# Reading a nanobody interface through its mutants

The target is a PilZ domain-containing protein from Candidatus Fermentithermobacillaceae bacterium.

Target sequence: MTRNDDTQRRRDYRSSAAYPVWYRDLRSVEQDGEWIRSVSRDLSGGGVCIQMPDAPPVQRKPGDLLEVQVVVPPTPVFAIAEVVRVFQDDSGAWYAGVMFASIDAGDRDRIVSAVLREGVKNR

Starting nanobody, numbered sequentially along the chain: QVQLAESGGGLVQPGGSLRLSCSASGGDDYIYAMGWYRQAPGKQRELVASITSGRSGRTNYADSVKGRFTISRDNVEKRVYLEMNNLKPEDTAVYYCNAKTLSGEYWGQGTQVTVSS

Predicted complex (target, then binder):
């Protein structure tokens, strides 16, 4: 009980540090699109909020899938993510909050460890 | 490992309809897309239709089947359907179900569709 709560709390911890994030739309199984390079606005074991320099509002919507690579040591973490929300900040920049729909458990742990280390440094 | 089971193939006359079904079972992998491919004798396997597993359910169709075929899925049971209407002799092929995961992709055994007078 307590240990499961601590594990979930660590997975839910969000870092506002900018991590490199590469993404592309998964709209067609035969698409070989180029990866778009950007940065996270926040990152946790459960998902990432990605700045989307390529997106006008109508290209992406909740329920769409993305392929994502989150760049943490020693190699990028690959995941399939589902868009939860798309929004614009005060400066006009577009973002997508995405949750990891498929991610290797060890790779999720690497993300969790990276964001927790960053939190300790900033506190 | 994911196992795929197809059904619904058969012999129909031109202008007829068939509905293919494919169910996925086994394994714990997240299936992010399912679809149908077909292969006629002497030809390369080609995509017919696909649908993504996200809530938006994005679909894609080969140009040759647009307006005649519809792919859909049952969100609860990991199942996809291909509704084939106004069938033509050139639709004759073995139809294969396909499922894609991070660890790889999986294929069904195939079901024959024959459109002939």
């Amino acid at each position: 009980m307590t240990r499961n709560d601590d594990t979930q709390r660590r997975r839910d911890y969000r870092s506002s540090a900018a991590y490199p994030v590469w993404y592309r739309d998964l709209r067609s199984v035969e698409q070989d699109g180029e990866w778009i390079r950007s940065v996270s606005r926040d990152l946790s074991g459960g998902g990432v909020c990605i700045q989307m320099p390529d997106a006008p509002p109508v290209q992406r919507k909740p329920g769409d899938l993305l392929e994502v690579q989150v760049v943490v040591p020693p190699t990028p973490v690959f995941a399939i993510a589902e868009v939860v929300r798309v929004f614009q900040d005060d400066s006009g920049a577009w973002y997508a909050g995405v949750m990891f729909a498929s991610i290797d458990a060890g790779d999720r742990d690497r993300i969790v460890s990276a964001v927790l280390r960053e939190g300790v440094k900033n506190r | 490992q994911v196992q795929l089971a197809e059904s619904g193939g058969g012999l129909v006359q031109p202008g007829g309809s068939l509905r293919l079904s494919c169910s996925a079972s086994g394994g714990d992998d997240y299936i992010y897309a399912m679809g149908w491919y077909r292969q006629a004798p002497g030809k390369q396997r080609e995509l017919v239709a696909s649908i993504t597993s996200g809530r938006s359910g994005r679909t894609n169709y080969a140009d040759s089947v647009k307006g005649r075929f519809t792919i859909s899925r049952d969100n609860v049971e990991k199942r996809v359907y291909l509704e084939m209407n106004n069938l033509k002799p050139e639709d004759t092929a073995v139809y294969y179900c396909n499922a894609k995961t991070l660890s790889g992709e999986y294929w069904g055994q195939g079901t024959q569709v024959t459109v002939s007078s």

All structures and outcomes here are computed, and none has been checked by experiment.

## CDR2 and the CDR1 tyrosines

The first mutant, Ser56Tyr in CDR2, is expected to reduce affinity sharply. The binder's serine hydrogen-bonds to the backbone of target Gly63 and Asp64, and to the Asp64 side chain. With tyrosine, no reliable pose emerges, probably because a ring cannot fit so close to the target's main chain.

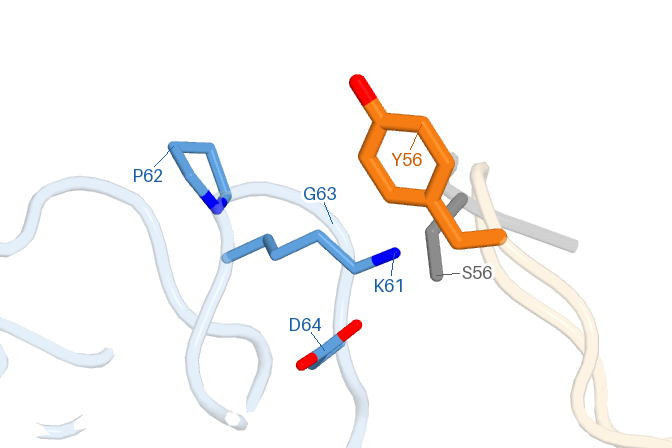
Ser56Tyr near target Gly63 and Asp64, with the old side chain gray, the new one orange and target residues blue. Here and below, any dashes link polar atoms that lie close in one sampled model; the text goes by what most predictions agree on, which may be fewer bonds.

Pairing Tyr30Gly with Tyr32Phe in CDR1 is also expected to reduce affinity greatly. Binder Tyr30 rests against target Ala101 and Ser102, and Tyr32 against Leu26 and Ile80. The mutant cannot be placed with confidence. Losing a whole ring seems more drastic than losing a hydroxyl, but the pair does not separate the two effects.

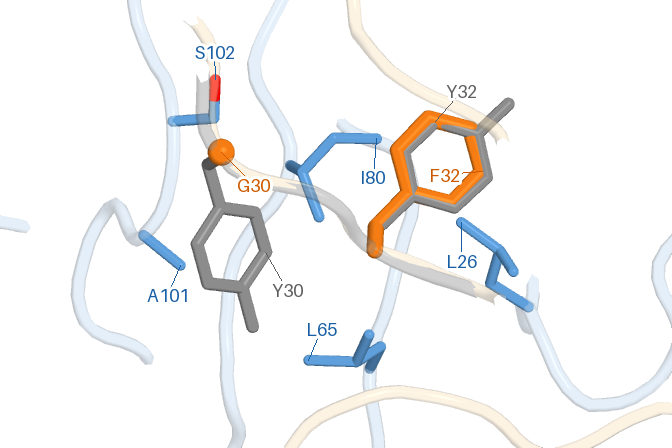
Tyr30Gly and Tyr32Phe, laid onto the earlier pose, with target Leu26, Ile80, Ala101 and Ser102.

For Ser56Arg and Arg58Asn in CDR2 with Leu102Trp in CDR3, a steep fall in affinity is expected. The mutations remove the serine's hydroxyl, end Arg58's salt bridge to target Asp64, and enlarge a leucine lying against target Phe78, Ile80 and Ser102. The binding mode becomes uncertain, and any of these could be responsible.

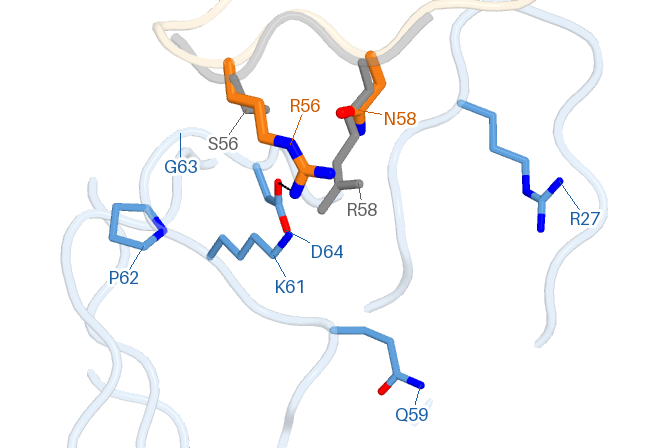
Ser56Arg and Arg58Asn near target Arg27, Lys61, Gly63 and Asp64.

Arg55Pro, in CDR2, is expected to reduce affinity severely. The arginine forms a salt bridge with target Glu82, and its backbone hydrogen-bonds to Gly63 and Glu82. Proline lacks an amide hydrogen and restricts the loop's shape, which may be why no dependable pose remains. The starting design is still the running best.

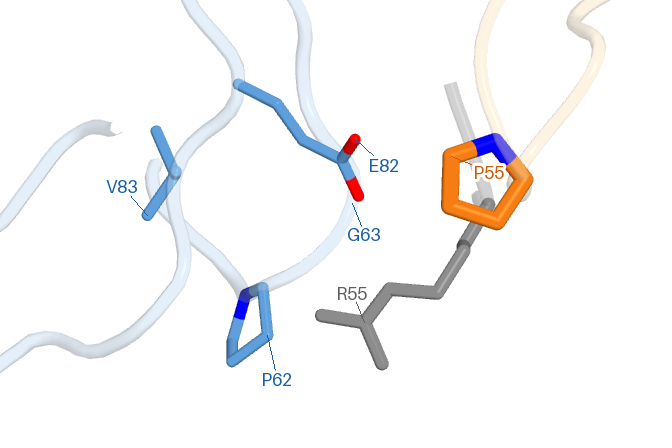
Arg55Pro beside target Gly63 and Glu82.

## The target's loop around Val29 and strand at Asp64

Lys100Arg, in CDR3, is expected to enhance affinity and becomes the running best. Lysine simply touches target Val29. Arginine keeps that contact and hydrogen-bonds to the backbone of target Ser28, while binder Ser50 also gains a bond to Ser28. The longer reach and broad donor group of arginine seem to suit this loop.

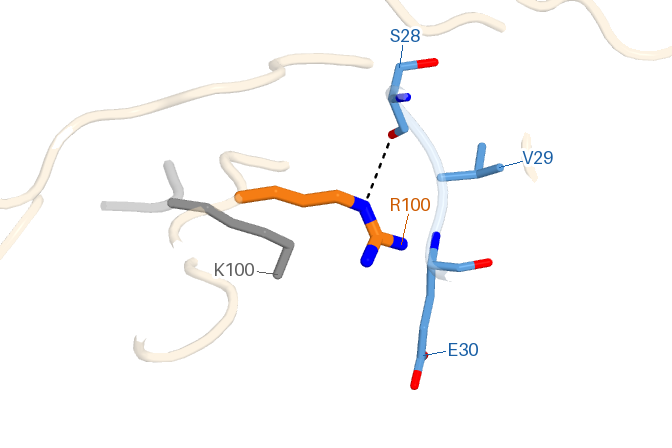
Lys100Arg next to target Ser28, Val29 and Glu30.

With Ser56His, expected affinity drops drastically. Histidine can form hydrogen bonds, yet the serine's network with target Gly63 and Asp64 gives way to an uncertain pose. Every larger residue tried here has fared badly, suggesting that size is the constraint.

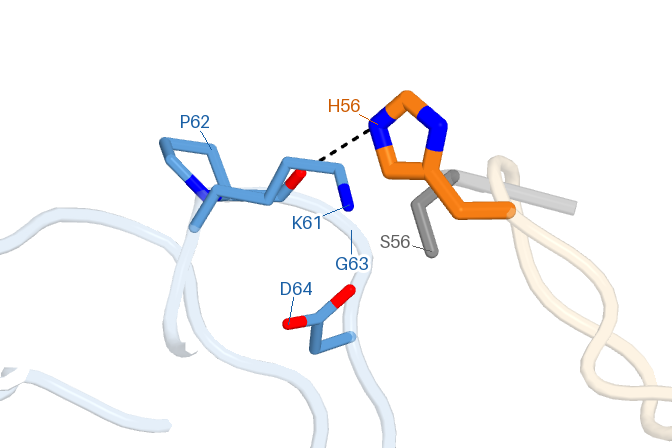
Ser56His beside target Lys61 through Asp64.

The charge reversal Arg58Glu is expected to reduce affinity. The binder's arginine pairs with target Asp64 but sits near the positive Arg27 and Lys61. Glutamate pairs with Arg27 instead and hydrogen-bonds to Ser28. However, binder Ser56 loses its bonds to Gly63, and Arg55 its backbone bond to Glu82. Relieving a repulsion apparently does not repay loosening CDR2.

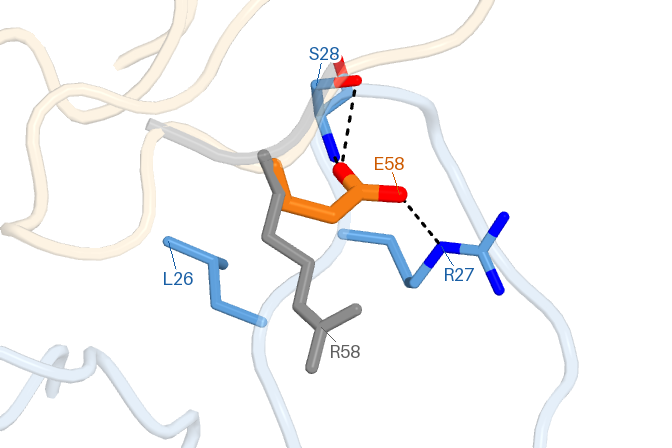
Arg58Glu near target Leu26, Arg27 and Ser28, with the old binder laid onto the new pose.

## CDR3 near target Ile80, and positions outside the contact surface

Leu102Arg is expected to enhance affinity, and it joins Arg100 in the running best. Like leucine, arginine leans on target Ile80, but it also forms a salt bridge with Asp104. Its hydrocarbon stem can cover a nonpolar patch while its tip reaches a neighboring charge.

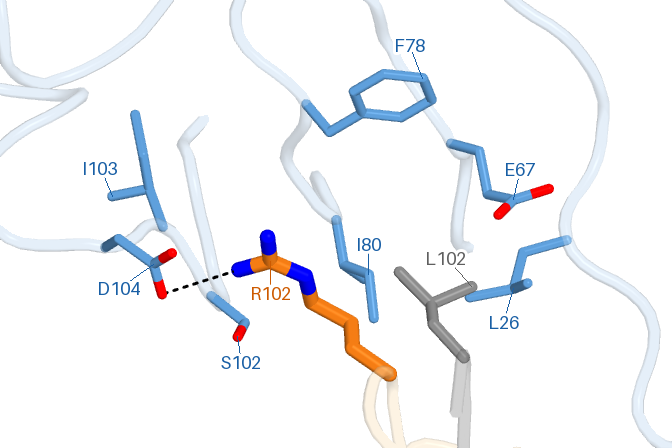
Leu102Arg among target Phe78, Ile80 and Asp104.

Changing that position again, as Arg102Val, is expected to reduce affinity. Valine touches target Phe78 and Ile80 but cannot pair with Asp104, which supports a role for the salt bridge.

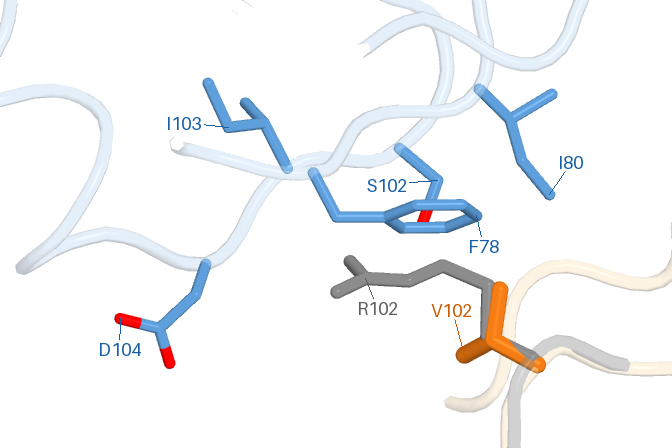
Arg102Val with target Phe78, Ile80 and Asp104.

Thr101Ile, next door in CDR3, is expected to leave affinity about the same. Neither side chain makes a lasting contact with the target, and the running best keeps threonine.

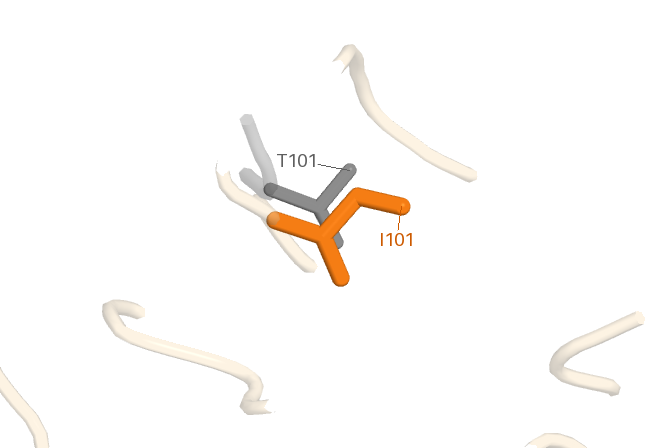
Thr101Ile, with no target residue close enough to draw.

Little change in affinity is expected from Asp29Ser in CDR1 together with Glu105Gln in CDR3. Both acids lie clear of the target, as does the new serine. The binder adopts a different pose, in which Gln105 touches target Val29 and hydrogen-bonds with Glu30 and Gln31. These contacts bring no evident advantage, and the pair is not kept.

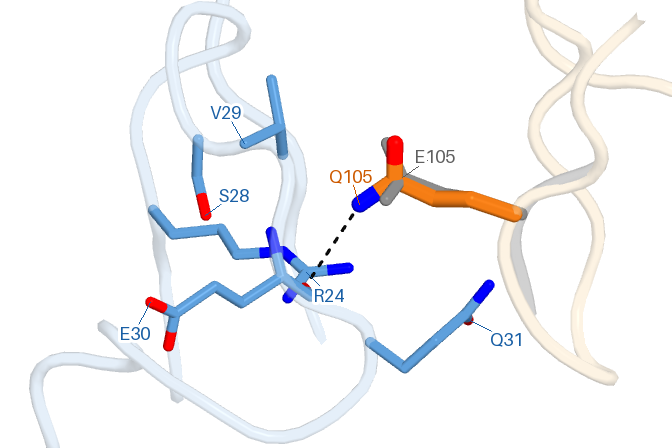
Glu105Gln near target Val29, Glu30 and Gln31, with the old binder laid onto the new pose.

On its own, Asp29Ser is likewise expected to preserve affinity. This binder position stays out of steady contact with either side chain, and the running best is unchanged.

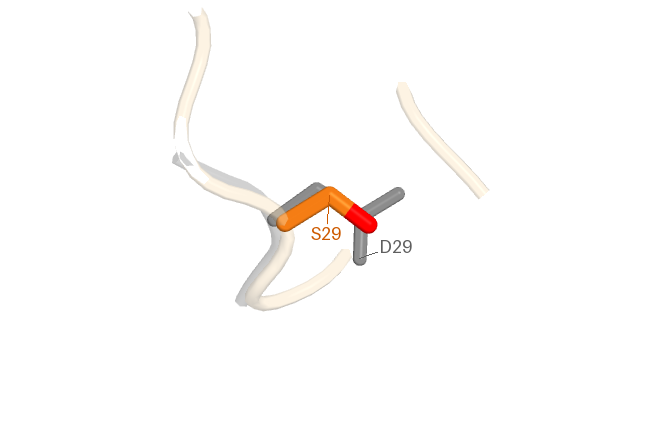
Asp29Ser, with no target residue near enough to show.

Combining Thr101Ile and Arg102Val is expected to reduce affinity. Ile101 makes no stable contact, and Val102 again trades the salt bridge to target Asp104 for contact with Phe78. Given the single mutants, valine is the likely cause.

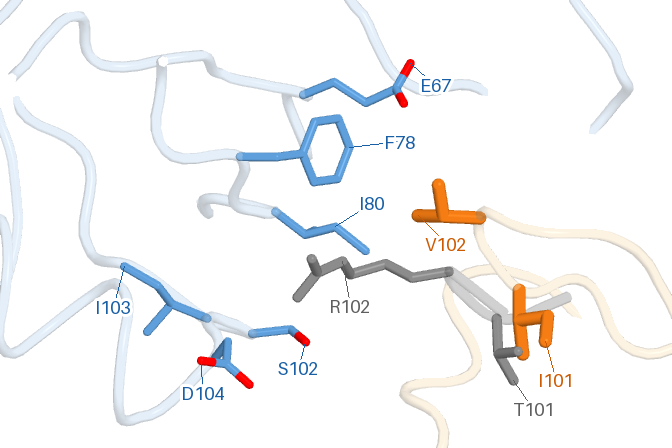
Thr101Ile and Arg102Val, with target Phe78, Ile80 and Asp104.

## Binder Gly54 and Tyr32

Gly54Lys, in CDR2, is expected to reduce affinity greatly. Glycine only grazes target Gly63, Leu65 and Glu82. The lysine mutant binds in another pose, with the new side chain just brushing target Ala101 and Ile103. Glycine may be valuable for the room it leaves or the turn it permits.

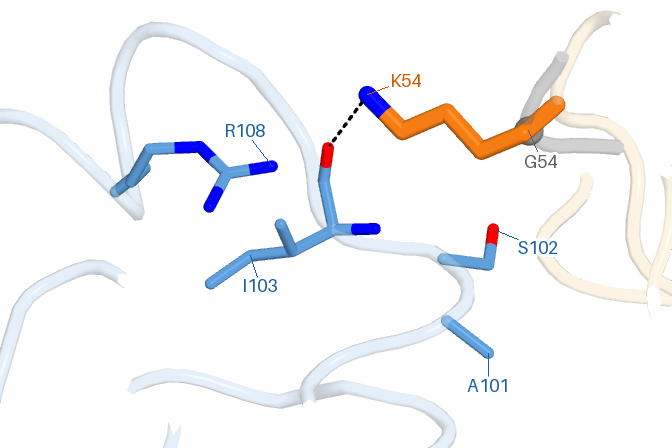
Gly54Lys near target Ala101 and Ile103, with the old binder laid onto the new pose.

A large loss of affinity is expected for Tyr32Trp in CDR1. Tyrosine lies against target Leu26 and Ile80, whereas tryptophan meets Phe78, Ile80 and Ser102 and adds hydrogen bonds. The pose shifts, and binder Ala33, Leu47 and Ser50 lose contacts with target Ser28 and Val29. The bigger ring seems to gain locally by drawing the binder away from that loop.

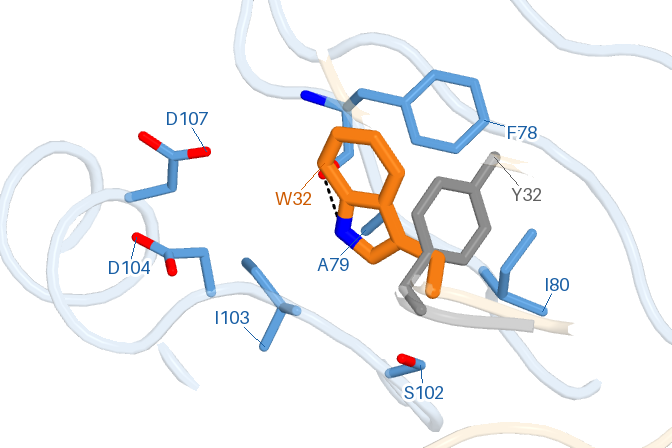
Tyr32Trp with target Phe78, Ile80 and Ser102, the old binder laid onto the new pose.

Gly54Tyr is expected to reduce affinity heavily too. A ring replaces glycine's light touch near target Gly63, Leu65 and Glu82, and no convincing pose is found. Since charged and aromatic replacements both fare poorly, bulk or lost backbone freedom is the likelier explanation.

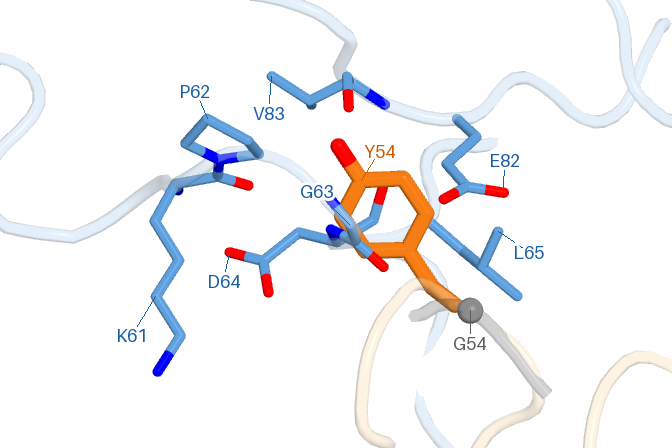
Gly54Tyr, laid onto the earlier pose, near target Gly63, Leu65 and Glu82.

## The flanks of CDR3 and the contact with Glu82

The CDR3 mutant carrying Asn98Met, Thr101Ile and Arg102Val is expected to enhance affinity, and all three mutations enter the running best. Asn98 has no steady partner, but methionine reaches target Val29, as binder Tyr37 and Ser50 now do. Ile101 stays free, and Val102 gives up Asp104 while touching target Glu67 and Ile80. Arg100 loses its bond to Ser28. Without Asn98Met, the other two mutations lower expected affinity, so methionine makes the difference, probably by completing a nonpolar cradle around Val29.

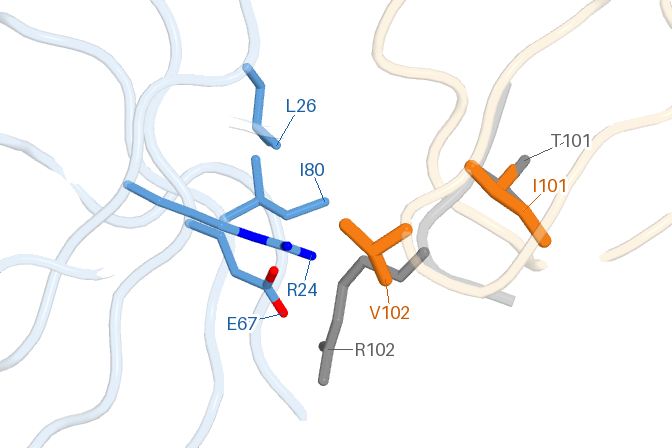
Thr101Ile and Arg102Val, with target Leu26, Glu67 and Ile80, the old binder laid onto the new pose.

In this background, Asp29Ser with Glu105Gln is expected to enhance affinity, giving a new running best. Neither position holds a contact before or after. Elsewhere, binder Tyr32 gains a hydrogen bond to the backbone of target Ser28, while Tyr37 leaves Val29 and Ser56 loses its bond to the Asp64 backbone. The contacts do not clearly explain the gain, but the same pair was neutral earlier, so context matters.

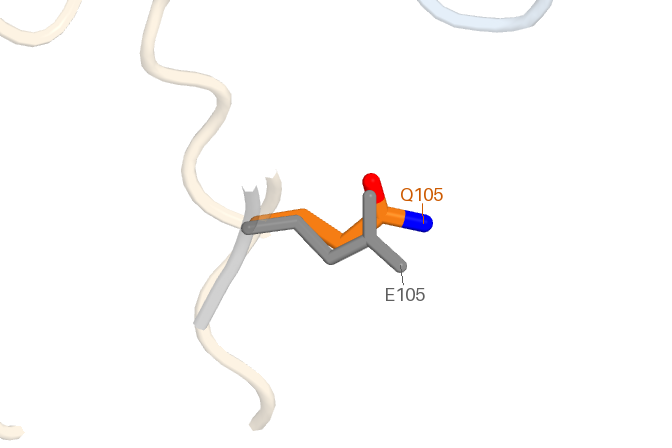
Glu105Gln, with no target residue within drawing range.

Arg55Thr is expected to leave affinity essentially unchanged and is not carried forward. By now the binder's arginine bonds to target Gly63 and Glu82 only through its backbone. Threonine retains those bonds and adds its own to Glu82. Together with the proline mutant, this suggests that the main chain matters more here than the charge.

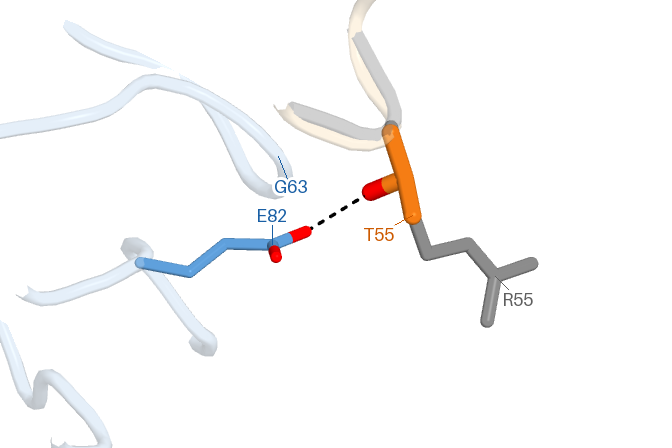
Arg55Thr beside target Gly63 and Glu82.

## What this target asks of a binder

The best design overall carries Asp29Ser, Asn98Met, Lys100Arg, Thr101Ile, Arg102Val and Glu105Gln. Its interface is modelled with confidence, and its expected affinity is far above that of the starting design.

Final sequence: QVQLAESGGGLVQPGGSLRLSCSASGGDSYIYAMGWYRQAPGKQRELVASITSGRSGRTNYADSVKGRFTISRDNVEKRVYLEMNNLKPEDTAVYYCMARIVSGQYWGQGTQVTVSS

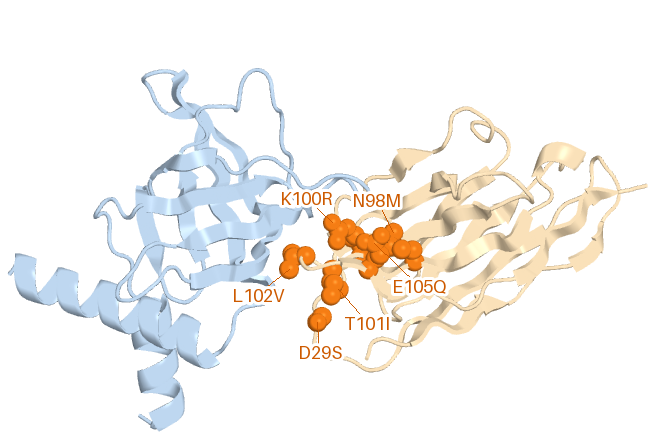
The final complex, with the target pale blue, the binder pale orange and the changed side chains as orange spheres.

At target Gly63, Asp64 and Glu82, the predictions favor a close-fitting CDR2: glycine at binder position 54, a backbone free to hydrogen-bond at 55, a small serine at 56, and Arg58 paired with Asp64. They disfavor bulk at 54 or 56, proline at 55 and charge reversal at 58.

Around target Val29, they favor nonpolar contact from binder Leu47 and Met98, with Arg100 alongside, which in the final model bonds to the Val29 backbone and pairs with target Asp32.

Over target Leu26, Ile80, Ala101 and Ser102, they favor keeping binder Tyr30 and Tyr32 and avoiding tryptophan at 32. Binder position 102 should cover Ile80: arginine is preferred while Asn98 remains, and valine serves in the company of Met98. Throughout, the predictions favor additions that preserve the hold on both the Val29 loop and the strand at Gly63.